Scientist: A leucine ends the target chain, offering both a greasy side chain and backbone atoms for hydrogen bonds. The target is the bacterial UPF0102 protein DEFDS_0180: MFNLGKIGENKASKFLQQKGYQIIEKNFKSKFGEIDIIAKKDNLIVFVEVKTRSSKNFGSGFESVDSRKIEKIIKTANYFISVKNLHDNLLRFDVISIDQGKITHIENAFTL

The starting binder is a nanobody, numbered sequentially rather than by antibody convention: QLQLVESGGGLVQAGGSLRLSCTASGRTNSMGWFRQGPGKEREFVALISRDGTTTYYADSVKGRFTISRDNAKNTLYLQMNSLKSEDTAVYYCAAYRYIEDRPAIKIYWGKGTRVTVSS

The predicted pose of the binder on its target:
Amino acid sequence: MFNLGKIGENKASKFLQQKGYQIIEKNFKSKFGEIDIIAKKDNLIVFVEVKTRSSKNFGSGFESVDSRKIEKIIKTANYFISVKNLHDNLLRFDVISIDQGKITHIENAFTL
Amino acid sequence: QLQLVESGGGLVQAGGSLRLSCTASGRTNSMGWFRQGPGKEREFVALISRDGTTTYYADSVKGRFTISRDNAKNTLYLQMNSLKSEDTAVYYCAAYRYIEDRPAIKIYWGKGTRVTVSS
């Protein structure tokens, strides 16, 4: 069995790096949840959810991050900012969807 | 820049209640409360969306704390009921503001208000 989640995260990380992002963390965990990728570009910190899909589970894709997952991401992101003392940075929450090798990057996928 | 002024902290006995306020000098998007207890890291407490319809709570405060806001007064509230000694902390107001011409959010912090819960 291949580790599709890890492969997807590696592809998303490379994609972000090619766009000029610095990867700060992968799989950052807290007692509230986890964030797949945390990236930085200038003073912008981006919290990225990576979704890897098989072609047979087609849906609206980007809008399928459920509200419970969003809550955990928000809590974990706020924890990250607090413990890293990144109070002067800008923030953004993104989704990277990988569907049969096709990467779709949705900037500002949800807001606070 | 946006200024946040907290008030309402103080000494209260366990089981008691306290209401924190935070007045912002201008418009905000989401607003929230964080706290830092003695010898602990700053932790998330609660968050509320701009229109007040979406709220998030840390598990440790769900059912006891209620976040609310009055946008006409640019004021955020935290009603804290059934207080426990573990709630002893400096409580910080946070405000999130959307940056024009960029899909990005800036966080602003207050200086904090101290809450002490005695047994």

Colleague: Every structure and binding outcome here comes from computation, not measurement. The binder's third recognition loop, CDR3, lies along target Leu90, Leu91 and Arg92, while its first, CDR1, meets that terminal Leu112.

Scientist: Is binding lower or higher after changing binder Ile105 to Val and Lys106 to Ile?

Colleague: Far lower, in the prediction. In CDR3, Ile105 pairs backbone to backbone with target Leu91 and touches Leu112, while Lys106 rests on target Leu90. The candidate has no reliable pose, and neither replacement can be blamed alone.

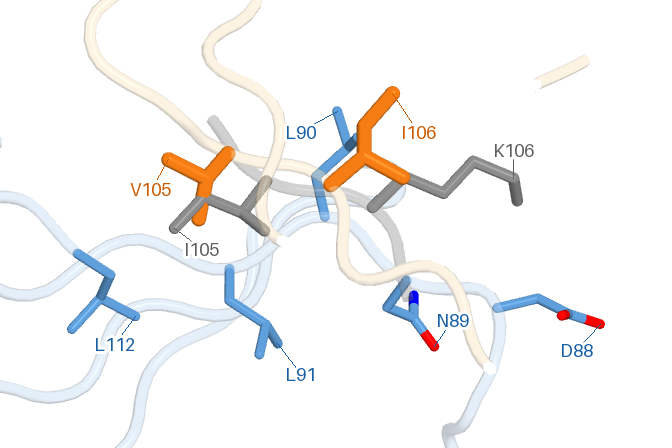
Ile105 to Val and Lys106 to Ile near target Leu90, Leu91 and Leu112, with old side chains gray, new ones orange and target residues blue. Dashes in these pictures mark polar contacts in a single prediction; a bond that most other predictions lack is treated as absent in the text.

Scientist: What comes of binder Ala104 to Trp with Ile105 to Tyr?

Colleague: Decline, predicted to be steep. Ala104 sits against target Leu90, right beside the backbone pairing. Two large rings may crowd this stretch, but their placement is uncertain.

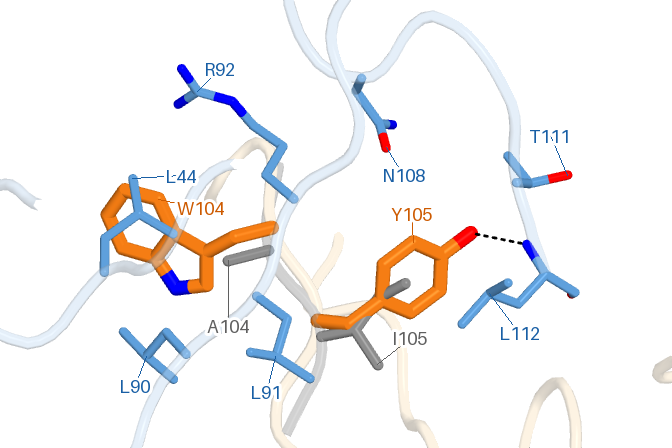
Ala104 to Trp and Ile105 to Tyr near target Leu90, Leu91 and Leu112.

Scientist: What does binder Lys106 to Leu do to the interaction?

Colleague: It is predicted to loosen it greatly. Lysine's long carbon stem can lie against target Leu90, so leucine seems plausible, yet no dependable pose emerges. Being hydrophobic is apparently not enough.

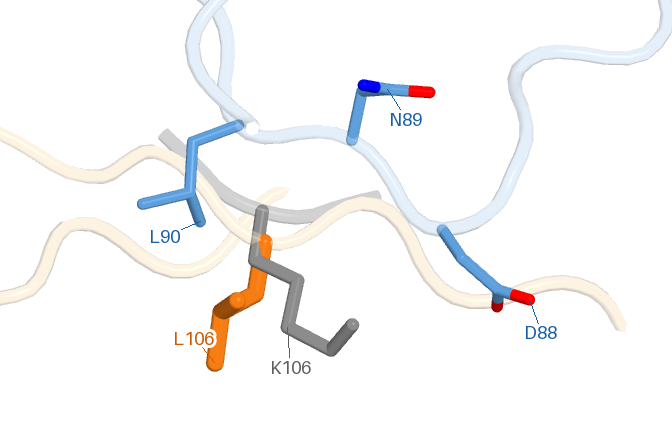
Lys106 to Leu, overlaid on the earlier pose, near target Asp88, Asn89 and Leu90.

Scientist: How does binder Ile107 to Trp affect affinity?

Colleague: Predicted affinity falls sharply. Ile107, late in CDR3, nestles against target Ile81 and Leu91. The indole may be too large there, though the candidate's contacts are unresolved.

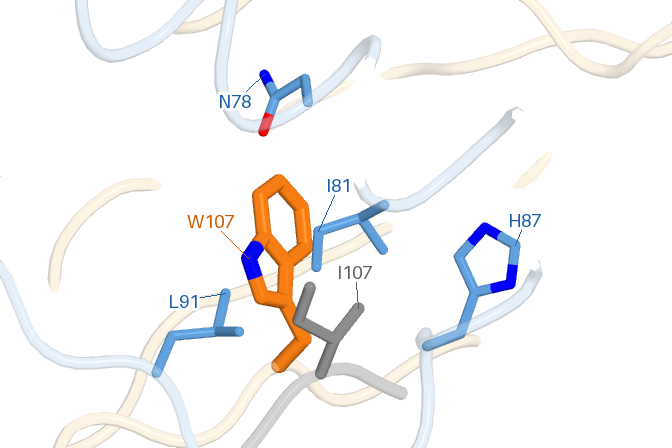
Ile107 to Trp near target Ile81, His87 and Leu91.

Scientist: How would you sum up binder Lys106 to Tyr?

Colleague: Greatly reduced binding, as computed, and no trustworthy pose. A rigid ring may fit against target Leu90 less readily than flexible lysine, and it also removes a positive charge.

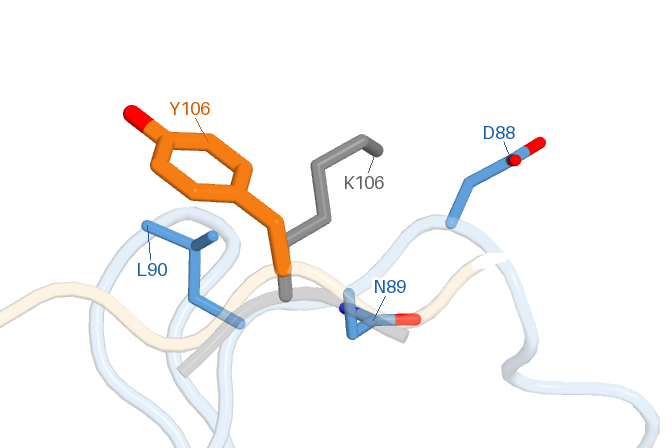
Lys106 to Tyr, overlaid on the earlier pose, near target Asp88 and Leu90.

Scientist: Does binding rise or fall with binder Asn29 to Phe and Ile105 to Val?

Colleague: It is predicted to fall. Asn29, in CDR1, only grazes target Leu112, and valine shortens the side chain that Ile105 lays against that leucine. Lost packing is possible, but the pose is uncertain and the effects cannot be separated.

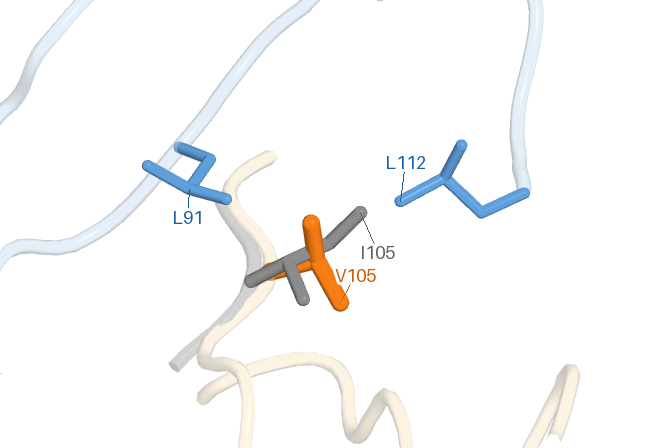
Ile105 to Val near target Leu91 and Leu112.

Scientist: What verdict fits binder Tyr96 to Leu with Ala104 to Leu?

Colleague: Decline, and a large one in the model. Tyr96, at the base of CDR3, hydrogen bonds to target Asn78 and touches Leu91 and Leu112. Leucine there lacks the hydroxyl, while leucine at 104 adds bulk beside target Leu90. Either could explain the unsettled pose.

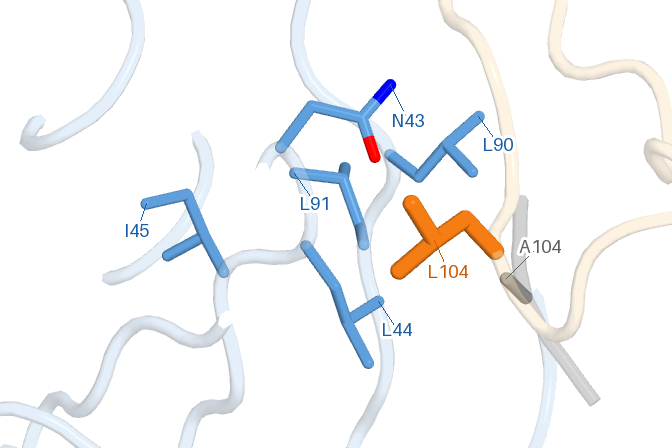
Ala104 to Leu, overlaid on the earlier pose, near target Leu44, Leu90 and Leu91.

Scientist: What happens to the interaction with binder Tyr96 to Ile alone?

Colleague: It loosens greatly in the prediction, leaving no clear pose. Isoleucine keeps hydrophobic character but lacks the ring's reach and the hydroxyl, which may both matter between target Asn78 and Leu112.

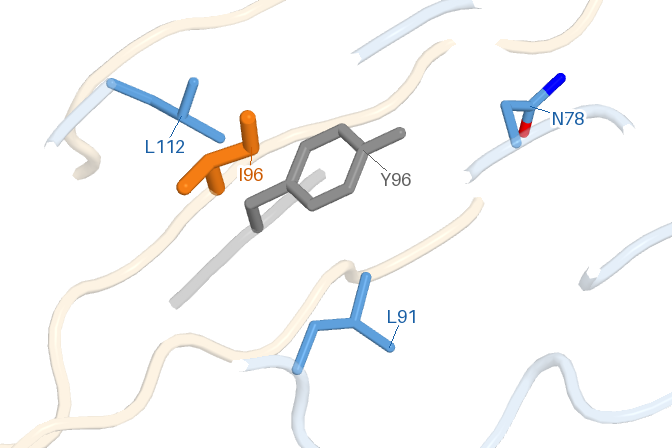
Tyr96 to Ile near target Asn78, Leu91 and Leu112.

Scientist: What is the effect of binder Lys106 to His on affinity?

Colleague: Expected affinity drops steeply. Histidine, like leucine and tyrosine, cannot be placed with confidence where lysine meets target Leu90. That suggests lysine's length, flexibility or charge matters, without showing which.

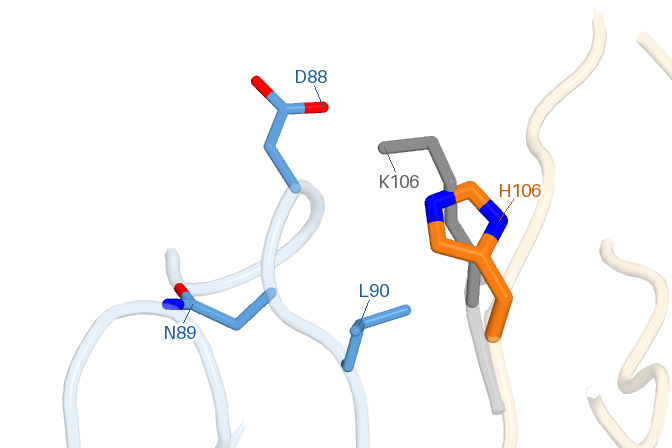
Lys106 to His near target Asp88, Asn89 and Leu90.

Scientist: What is your summary of binder Ser30 to Asp?

Colleague: Much reduced binding is predicted. Ser30, in CDR1, touches target Leu112 and hydrogen bonds to its backbone. A negative charge may be unwelcome near the chain's terminal carboxylate, though no firm pose supports that inference.

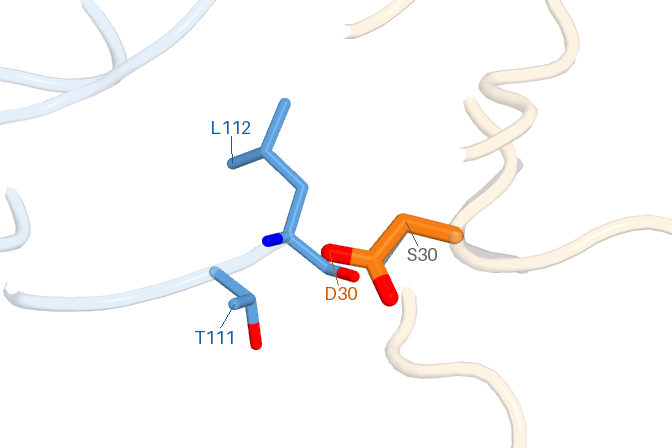
Ser30 to Asp, overlaid on the earlier pose, near target Thr111 and Leu112.

Scientist: Is binding higher or lower with binder Ser30 to Trp and Arg102 to Ser?

Colleague: Lower, as modelled, so the starting design remains the current lead. Tryptophan still touches target Leu112 but loses the hydrogen bond. In CDR3, Arg102 brushes target Asn43 and Leu90, whereas serine makes no lasting contact. Binder Lys62 also ceases to sit near the like-charged target Lys75, but any relief seems insufficient.

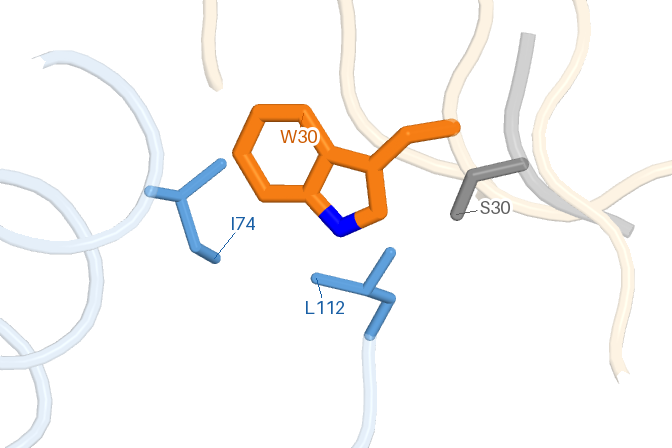
Ser30 to Trp near target Ile74 and Leu112.

Scientist: And a verdict on binder Ala104 to Trp by itself?

Colleague: Decline, predicted to be severe even with Ile105 intact. Alanine's contact with target Leu90 gives way to an uncertain pose, consistent with little spare room beside the strand.

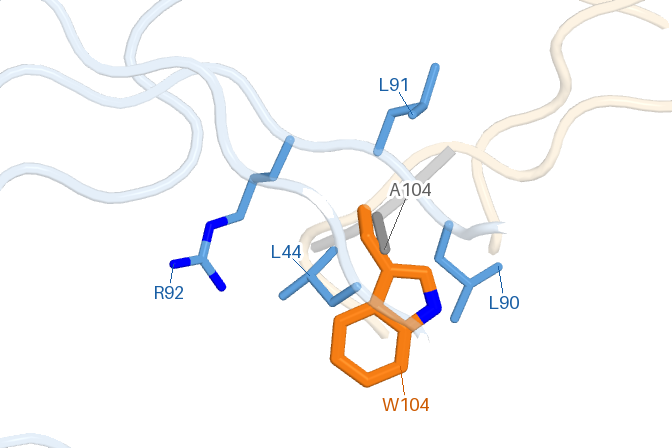
Ala104 to Trp near target Leu44, Leu90 and Arg92.

Scientist: What does binder Pro103 to Asn do to the interaction?

Colleague: It tightens it greatly in the prediction, and this candidate becomes the current lead. Proline, in CDR3, lies against target Arg92 and Asn108. Asparagine keeps the Asn108 contact and adds a hydrogen bond to it. Binder Arg102 now meets target Leu90 and binder Ile105 meets target Thr111, while binder Tyr96 and Lys106 lose their contacts with target Leu91 and Leu90, respectively. The amide may suit this polar patch, and removing proline may let the loop resettle.

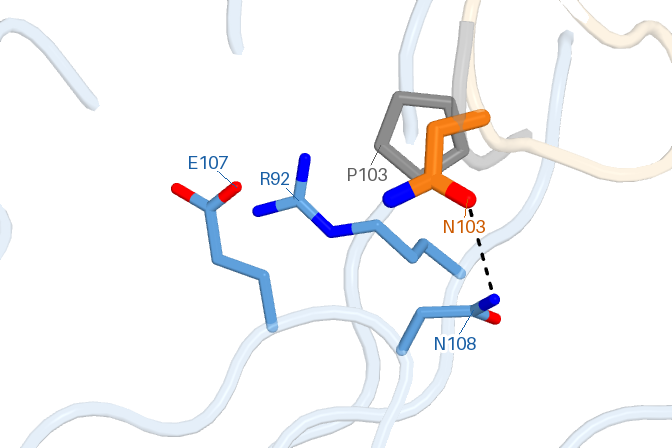
Pro103 to Asn near target Arg92, Glu107 and Asn108.

Scientist: How does affinity respond to adding binder Ser30 to Ala and Ile107 to Pro?

Colleague: Predicted affinity increases, and both replacements join the current lead. Alanine keeps serine's contact with target Leu112. Proline gives up target Leu91 and only skims His87 and Asn89. Binder Arg42 gains contact with target His87, binder Trp109 hydrogen bonds to that histidine's backbone, and binder Lys106 regains target Leu90. However, binder Tyr96 loses its bond to target Asn78, and binder Ile99 leaves Leu90. The benefit may lie in this rearrangement, with neither replacement earning sole credit.

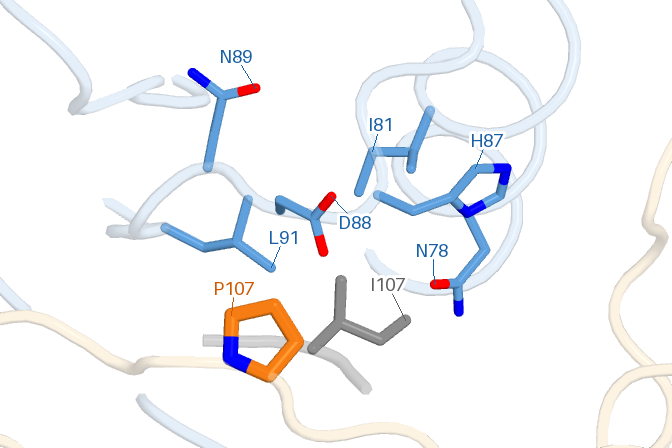
Ile107 to Pro near target His87, Asn89 and Leu91.

Scientist: How do you summarise binder Ala104 to Leu with Pro107 to Ser?

Colleague: Greatly reduced predicted binding, with no secure pose. In the current lead, Ala104 lightly touches target Leu44, Leu90 and Leu91, as Pro107 does target His87 and Asn89. Bulk at 104 is again a suspect, but so is losing proline's rigidity.

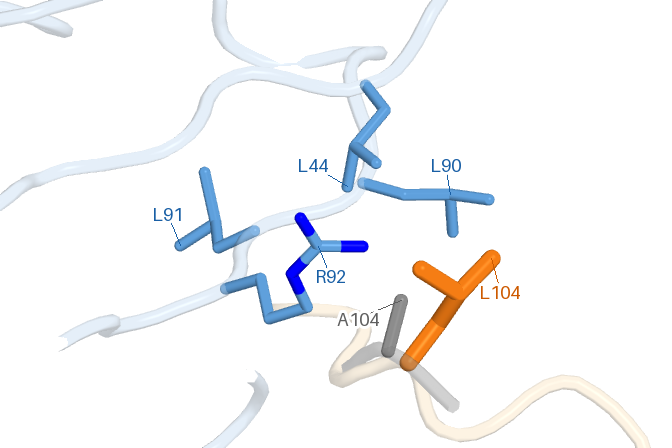
Ala104 to Leu near target Leu44, Leu90 and Leu91.

Scientist: Is binding lower or higher after binder Asn103 to Tyr and Pro107 to Thr?

Colleague: Far lower, as computed. Asn103 only grazes target Arg92, Glu107 and Asn108 in the current lead, and contacts at both replaced positions stay faint. Binder Tyr56, Tyr98 and Ile105 gain contacts, but binder Arg42, Tyr57 and Arg102 lose hydrogen bonds to target Ser82, Lys75 and Asn43, respectively. Those losses may dominate, since the local contacts explain little.

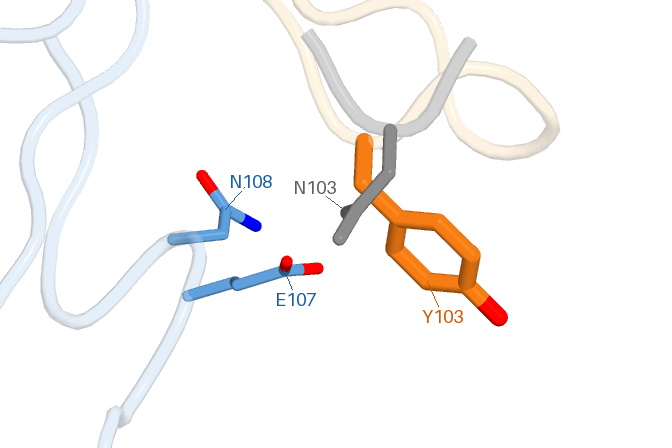
Asn103 to Tyr near target Glu107 and Asn108.

Scientist: Which design is best overall?

Colleague: The one carrying Ser30 to Ala, Pro103 to Asn and Ile107 to Pro. Its interface is confidently modelled, and it is predicted to bind far better than the start: QLQLVESGGGLVQAGGSLRLSCTASGRTNAMGWFRQGPGKEREFVALISRDGTTTYYADSVKGRFTISRDNAKNTLYLQMNSLKSEDTAVYYCAAYRYIEDRNAIKPYWGKGTRVTVSS

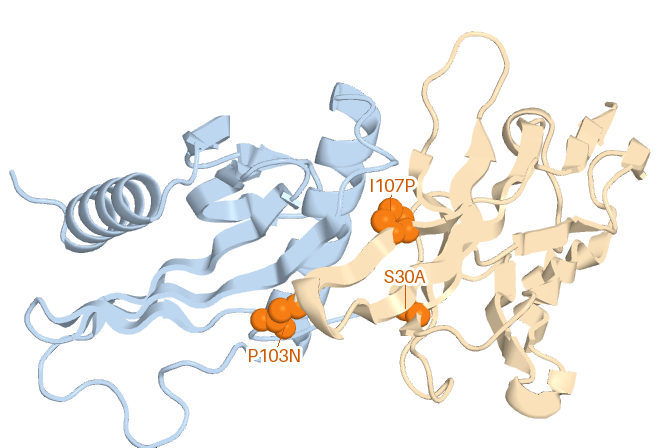
The final complex, with the target pale blue, the binder pale orange and side chains that differ from the start as orange spheres.

Scientist: So what does this target want from a binder?

Colleague: The predictions favor a loop paired with the backbone of target Leu91, with binder Ile105 covering target Thr111 and Leu112, and the long, basic Arg102 and Lys106 against target Leu90. Binder Tyr96 and a small, uncharged residue at 30 also meet Leu112. Around that core, binder Phe34 and Phe44 lie on target Asn78, binder Tyr56 on target Glu71 and Ile74, and binder Arg42 and Trp109 on target His87.

They also favor asparagine at binder position 103 and alanine at 104, while proline at 107 is supported only together with alanine at 30. They argue against bulk at 104, tryptophan at 107, aspartate at 30, aliphatic replacements for Tyr96, and trading Lys106 for a hydrophobic or aromatic residue. Although the site is rich in leucine, no candidate that adds hydrophobic bulk improves predicted binding.